# Editing a minibinder against a Streptomyces thioesterase

The target is a Streptomyces thioesterase, or possibly one domain of it, from a class of enzymes that cleave thioester bonds.

Target sequence: MPRNPWFPYPVREGALHIVCLPHAGAGASSYRSWASTAPEGLSVCPVQPPGREGRGAEAAYDDVAAFVRDLAPVLLDTVPRPFALFGHSTGALTAYELARELRRLGAPMPRHLFVAGRRAPHIPMPRTNLGNASVDTLRETLRKLGGTPEAVLEQDGLLRHLQPLLAADFHLNESYEFPGDEPLDVPITAFPALHDSGAGVAEMGPWNLHTTSDFNQLELDGWHFAVFDQAARVQAHMMKQAEPSREQVVR

The site includes the target's helix around S29 to T37, a largely nonpolar stretch from P149 to L162, and an aromatic and acidic segment from D221 to A231. The 64-residue binder meets it with three strands, their loops and a helix.

Starting binder: MFEHEKWELLLKIKFPSPHFPGTRYVFLFRNKDTGELRVYFVHFLPDEPDTEEKINKIRDELLD

Every structure and binding change here is a computer's prediction, not a laboratory observation. Each variant edits the running best and is compared with it.

## G22T + L37K + I58V

In the binder, loop residue G22 grazes target D229, strand residue L37 rests on target H161, and helix residue I58 lies against target R32. Predicted affinity rises, and this variant becomes the running best.

T22 now hydrogen-bonds to D229, while binder H43 stops doing so. K37 mostly leaves H161, and V58 stays on R32. A hydroxyl suits a carboxylate, so threonine may be the useful edit, though none is tested alone.

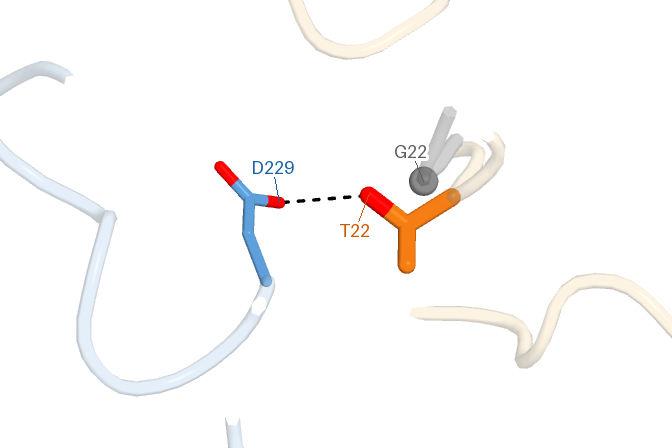
G22T beside target D229, with the old side chain gray, the new one orange and target residues blue. In every panel, a dashed line is a polar contact in that particular model; the text follows the consensus of the predictions, so the two can differ.

## F41Y + V42R + E48W

On the binder's third strand, F41 contacts target G25 and S30, and V42 touches target S29. Loop residue E48 forms a salt bridge with target R32. The edits are predicted to diminish binding sharply and are dropped.

Y41 lies against target H23, G25 and A26, but W48 finds no steady partner and R42 sits against R32. Losing an acid while bringing in a positive charge probably suits that arginine poorly.

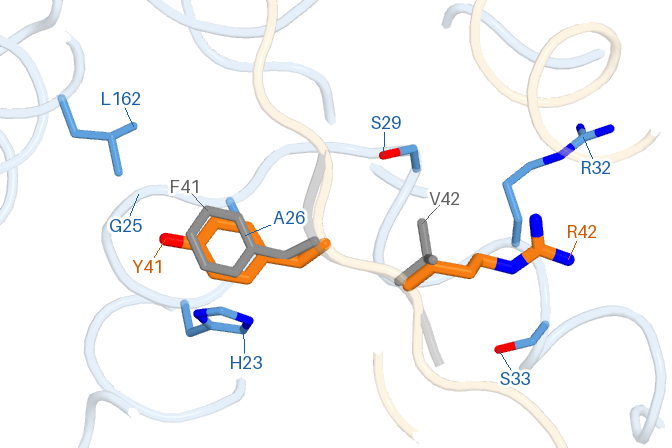
F41Y and V42R with target H23, G25, A26, S29, R32 and S33.

## F15N + E36R

Binder F15, on the first strand, covers target P149, while E36, on the third, brushes target E53. This pair is expected to hurt, so the running best stands.

N15 still reaches P149, and R36 only skims target A57. A small amide probably covers proline less well than an aromatic ring. Nearby, binder S17 loses its hydrogen bond to target D229.

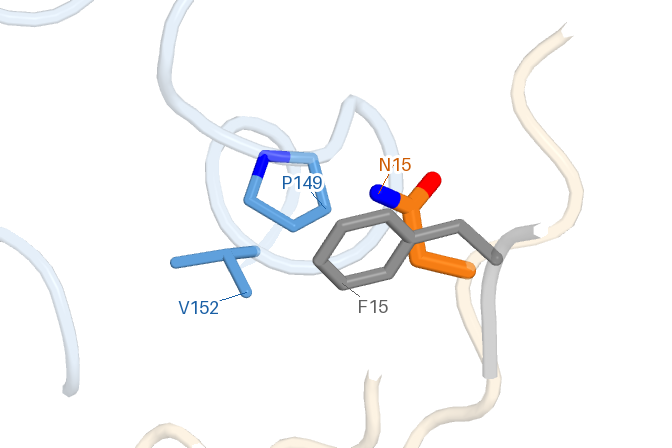
F15N with target P149 and V152.

## T22G + Y40W + L62A

Binder T22 hydrogen-bonds to target D229, strand residue Y40 leans on target E53, and helix residue L62 just reaches target S29. Predicted affinity falls steeply, and the variant is discarded.

The binder shifts position, and none of the new residues keeps a steady contact. Both T22 and S17 lose their bonds to D229, which may contribute, but the movement obscures each edit's role.

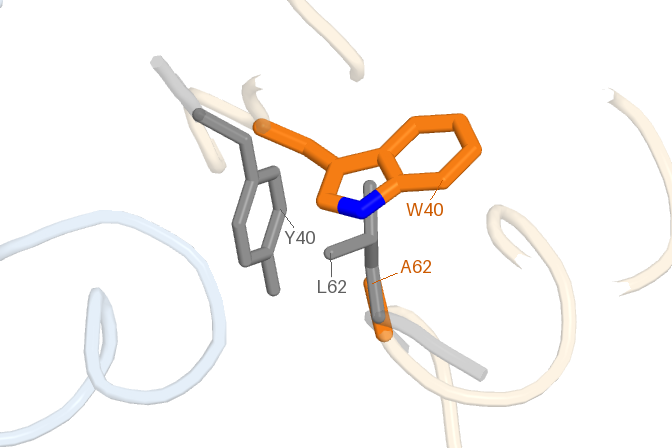
Y40W and L62A, with the old binder laid onto the new pose and no target residue close enough to draw.

## P18A + K37I + H43F

Binder loop residue P18 touches target W223, and K37 grazes target H161. On the third strand, H43 lies against target F225 and F228 and bonds through its backbone to target R32. Predicted affinity holds about steady, and the edits are not kept.

F43 retains those contacts and adds target H23 and S30, while I37 settles on H161. However, A18 leaves W223 and binder S17 releases target D229, so gains and losses may cancel.

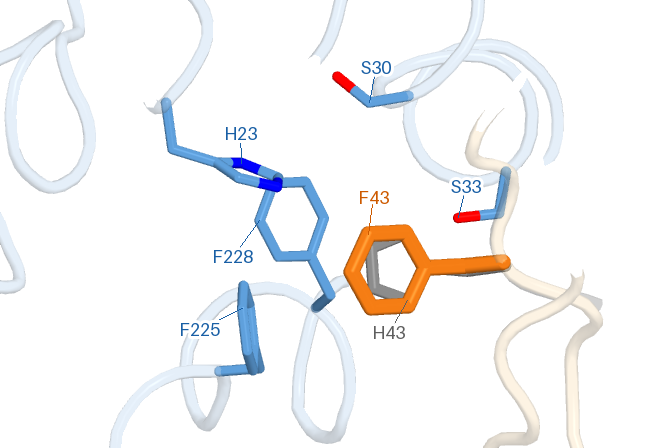
H43F among target H23, S30, S33, F225 and F228.

## F20H + H43W + F44W

Binder loop residue F20 covers target D221, D229 and Q230. H43 adjoins target F225 and F228, and F44 brushes target R32. These edits are expected to make little difference, leaving the running best in place.

H20 hydrogen-bonds to Q230 and the D221 backbone. W43 keeps the aromatic contacts and bonds to D229, while W44 rests on R32. The new bonds may merely replace bonds to water.

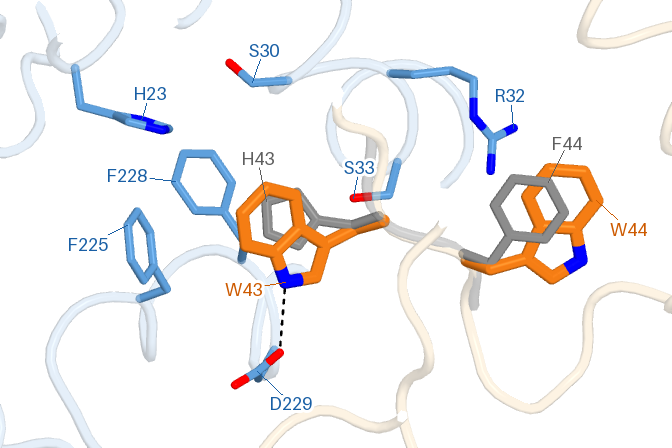
H43W and F44W with target H23, R32, F225, F228 and D229.

## F15N + K37S + R38Q

Binder F15 covers target P149, K37 skims target H161, and strand residue R38 lies along target E53 and G54. The combination is predicted to diminish binding and is set aside.

The new residues keep the same neighbors, although Q38 removes a positive charge beside acidic E53. Both F15N variants lose ground and lose the bond from binder S17 to target D229, casting suspicion on their shared edit.

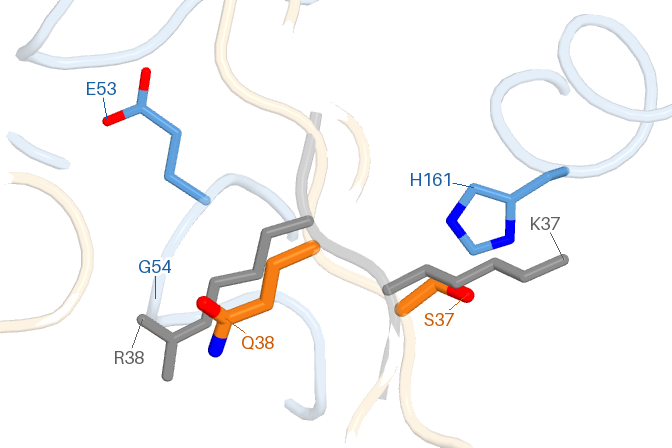
R38Q and K37S with target E53, G54 and H161.

## L11I + L45N

Binder L11, on the first strand, touches target Q155, and loop residue L45 rests on target S33 and T37. The pair is predicted to boost binding, and both edits enter the running best.

I11 stays on Q155. N45 keeps leucine's contacts and adds hydrogen bonds to target S36 and the S33 backbone. An amide suits this hydroxyl-rich helix, making L45N the likelier contributor.

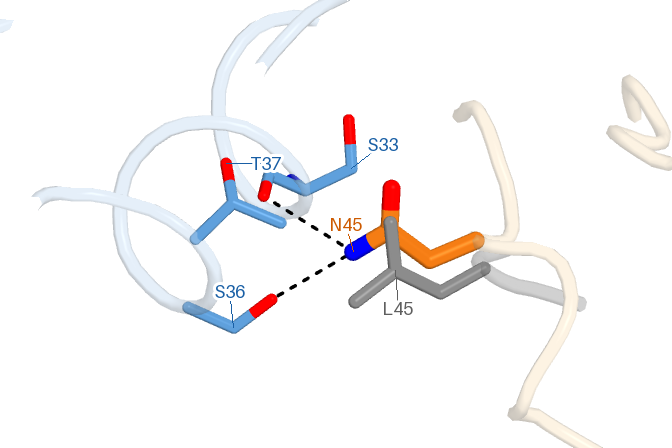
L45N against target S33, S36 and T37.

## P21K + H43F + R59M

Binder P21, in a loop, and R59, in the helix, have no steady target contacts. H43 sits against target F225 and F228, its backbone bonded to target R32. Predicted affinity rises, and all three edits are carried forward.

K21 and M59 remain clear of the target, and F43 keeps histidine's partners, so the contacts do not explain the gain. Phenylalanine may suit its nonpolar neighbors better, but the earlier H43F variant shows no net benefit.

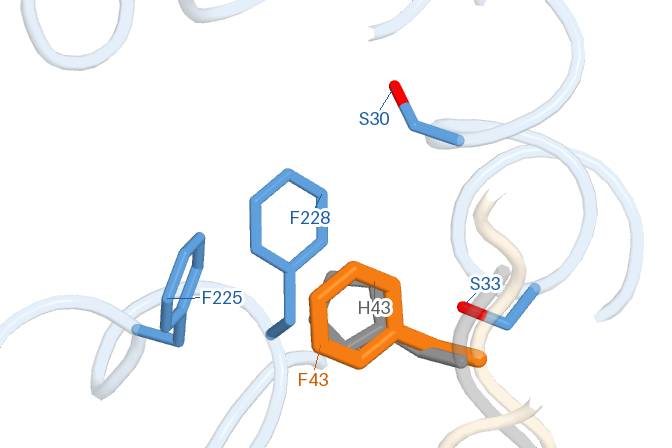
H43F with target S30, S33, F225 and F228.

## T22I + L28I + E48M

Binder T22 bonds to target D229, second-strand L28 grazes target L158, and E48 pairs with target R32. The edits are expected to hurt badly and go no further.

I28 sits closer against L158. I22 touches target F228 and bonds to D229 through its backbone, but lacks a hydroxyl. M48 loses the salt bridge, although binder E61 forms one with R32. As in the earlier T22 and E48 replacements, losing well-placed polar groups is a plausible cost.

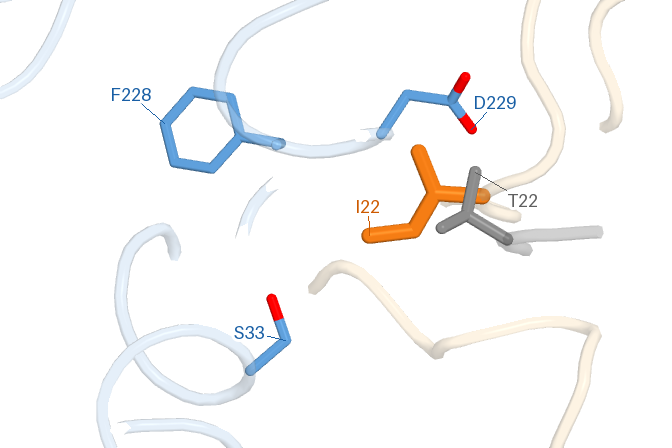
T22I with target S33, F228 and D229.

## F20G + F43L + V58I

Binder F20 spreads over target D221, G222, D229 and Q230. F43 meets target F225 and F228, and V58 touches target R32. Predicted affinity falls, so the running best is retained.

G20 barely reaches D229, L43 keeps F228 but loses F225, and I58 stays on R32. Removing the two rings probably leaves this segment less well covered.

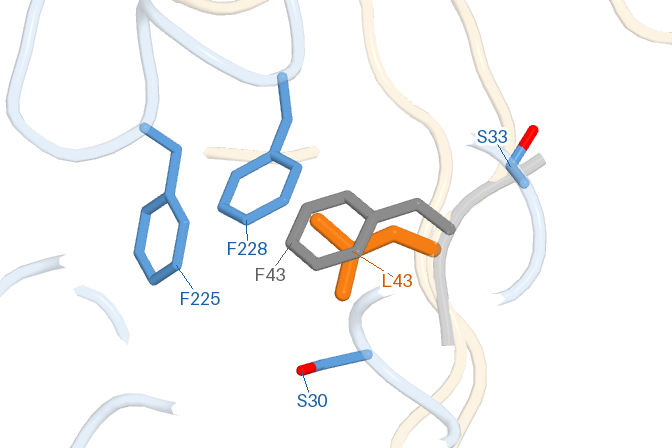
F43L with target S30, S33, F225 and F228.

## I13K + V26R + V42F

On the binder's strands, I13 contacts target A151, V152 and Q155, V26 also meets V152, and V42 touches target S29 and R32. This variant is predicted to diminish binding greatly and is abandoned.

It cannot be placed reliably on the target, so its contacts are unknown. Long, charged side chains would plausibly be costly to bury against V152, and phenylalanine may crowd position 42.

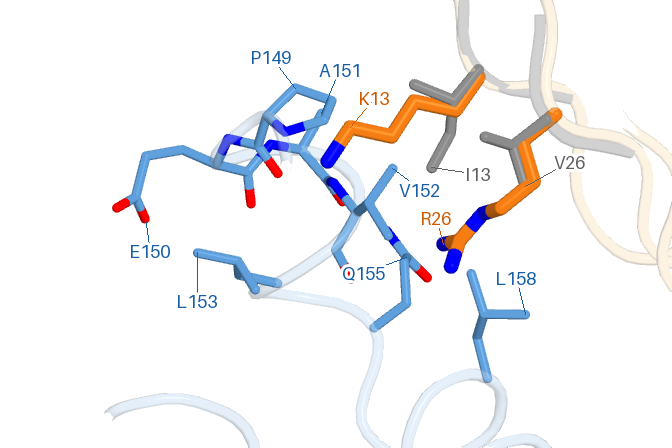
I13K and V26R laid onto the earlier design's pose, near target P149, A151, V152, Q155 and L158.

## I13N + F41V + L62Q

Binder I13 covers target A151, V152 and Q155, F41 lies against target G25, A26 and L162, and L62 brushes target S29. Predicted affinity drops a long way, and the running best is unchanged.

N13 retains only A151. V41 trades the ring's packing for a backbone bond to S29, while Q62 makes only glancing contacts. Lost nonpolar coverage at positions 13 and 41 is the likely cause.

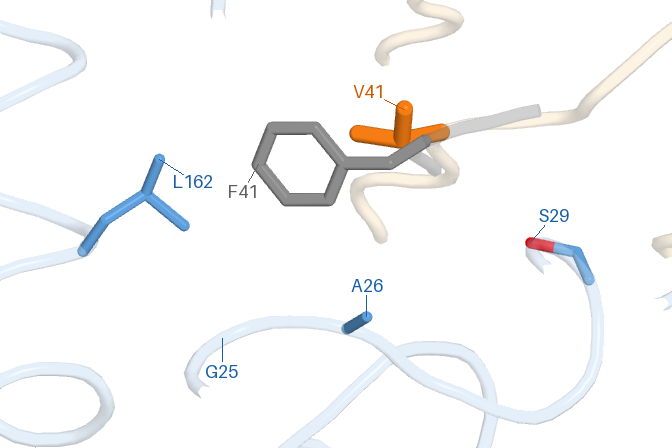
F41V with target G25, A26, S29 and L162.

## F15M + K37Y + V39T

Binder F15 rests on target P149, K37 grazes target H161, and strand residue V39 meets target L158 and L162. Together the edits are expected to hurt severely, and none is adopted.

M15 stays on P149 and Y37 settles on H161, but T39 loses L158. Threonine resembles valine in shape, yet its hydroxyl is probably unwelcome beside leucines. Losing the ring at position 15 may also contribute.

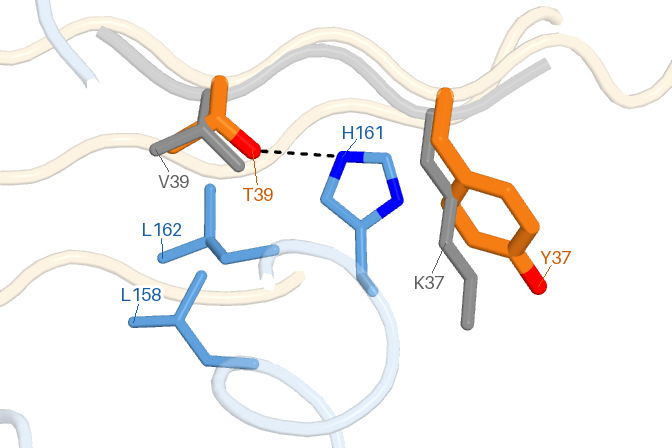
V39T and K37Y with target L158, H161 and L162.

## L28E + F44L + N45H

Binder L28 and F44 lightly touch target L158 and R32, respectively, while N45 hydrogen-bonds to target S33 and S36. The edits are predicted to diminish binding and are left out.

E28 and L44 remain marginal contacts, and H45 touches target T37 without either hydrogen bond. This supports the inference that asparagine fits here, although placing a charge near L158 could also cost something.

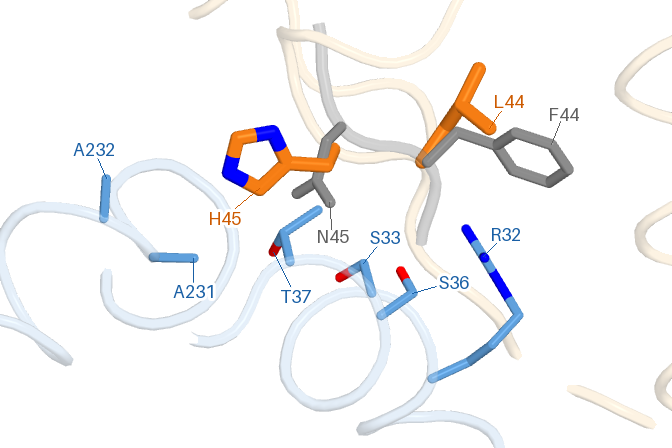
N45H and F44L with target R32, S33, S36, T37 and A231.

## The overall best design

The best design carries L11I + P21K + G22T + L37K + H43F + L45N + I58V + R59M. Its predicted binding is far better than the starting binder's, and its interface is modelled with confidence.

Final binder: MFEHEKWELLIKIKFPSPHFKTTRYVFLFRNKDTGEKRVYFVFFNPDEPDTEEKINKVMDELLD

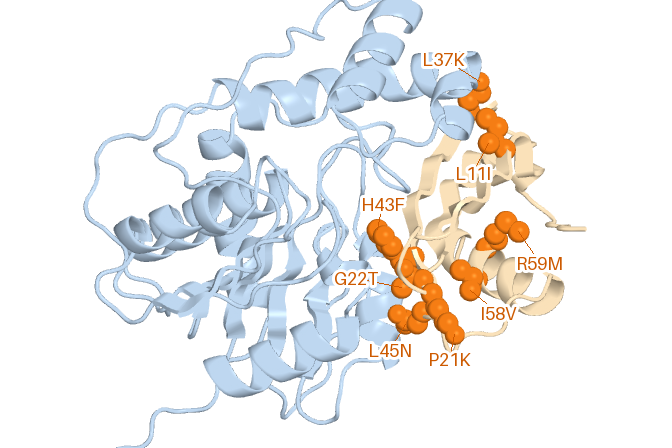
The final complex, with the target pale blue, the binder pale orange and side chains that differ from the start as orange spheres.

## What this target wants

Because the edits come in groups, each positional preference is an inference. The predictions favor nonpolar strand residues: binder I13 and V26 against target V152, F15 on target P149, and V39 against target L158 and L162. They also favor rings, with binder F41 over target G25 and A26, an aromatic at 43 beside target F225 and F228, and a ring at 20 over the target's D221 to Q230 segment.

At polar patches, the predictions favor matched partners: binder S17 and T22 for target D229, N45 for target S33 and S36, and E48 for target R32. Binder position 37 appears more tolerant.

They argue against polar or charged side chains at binder positions 13, 15, 26 and 39, small residues at 20 and 41, bulky ones at 42, and removing the hydroxyl at 22 or the acid at 48.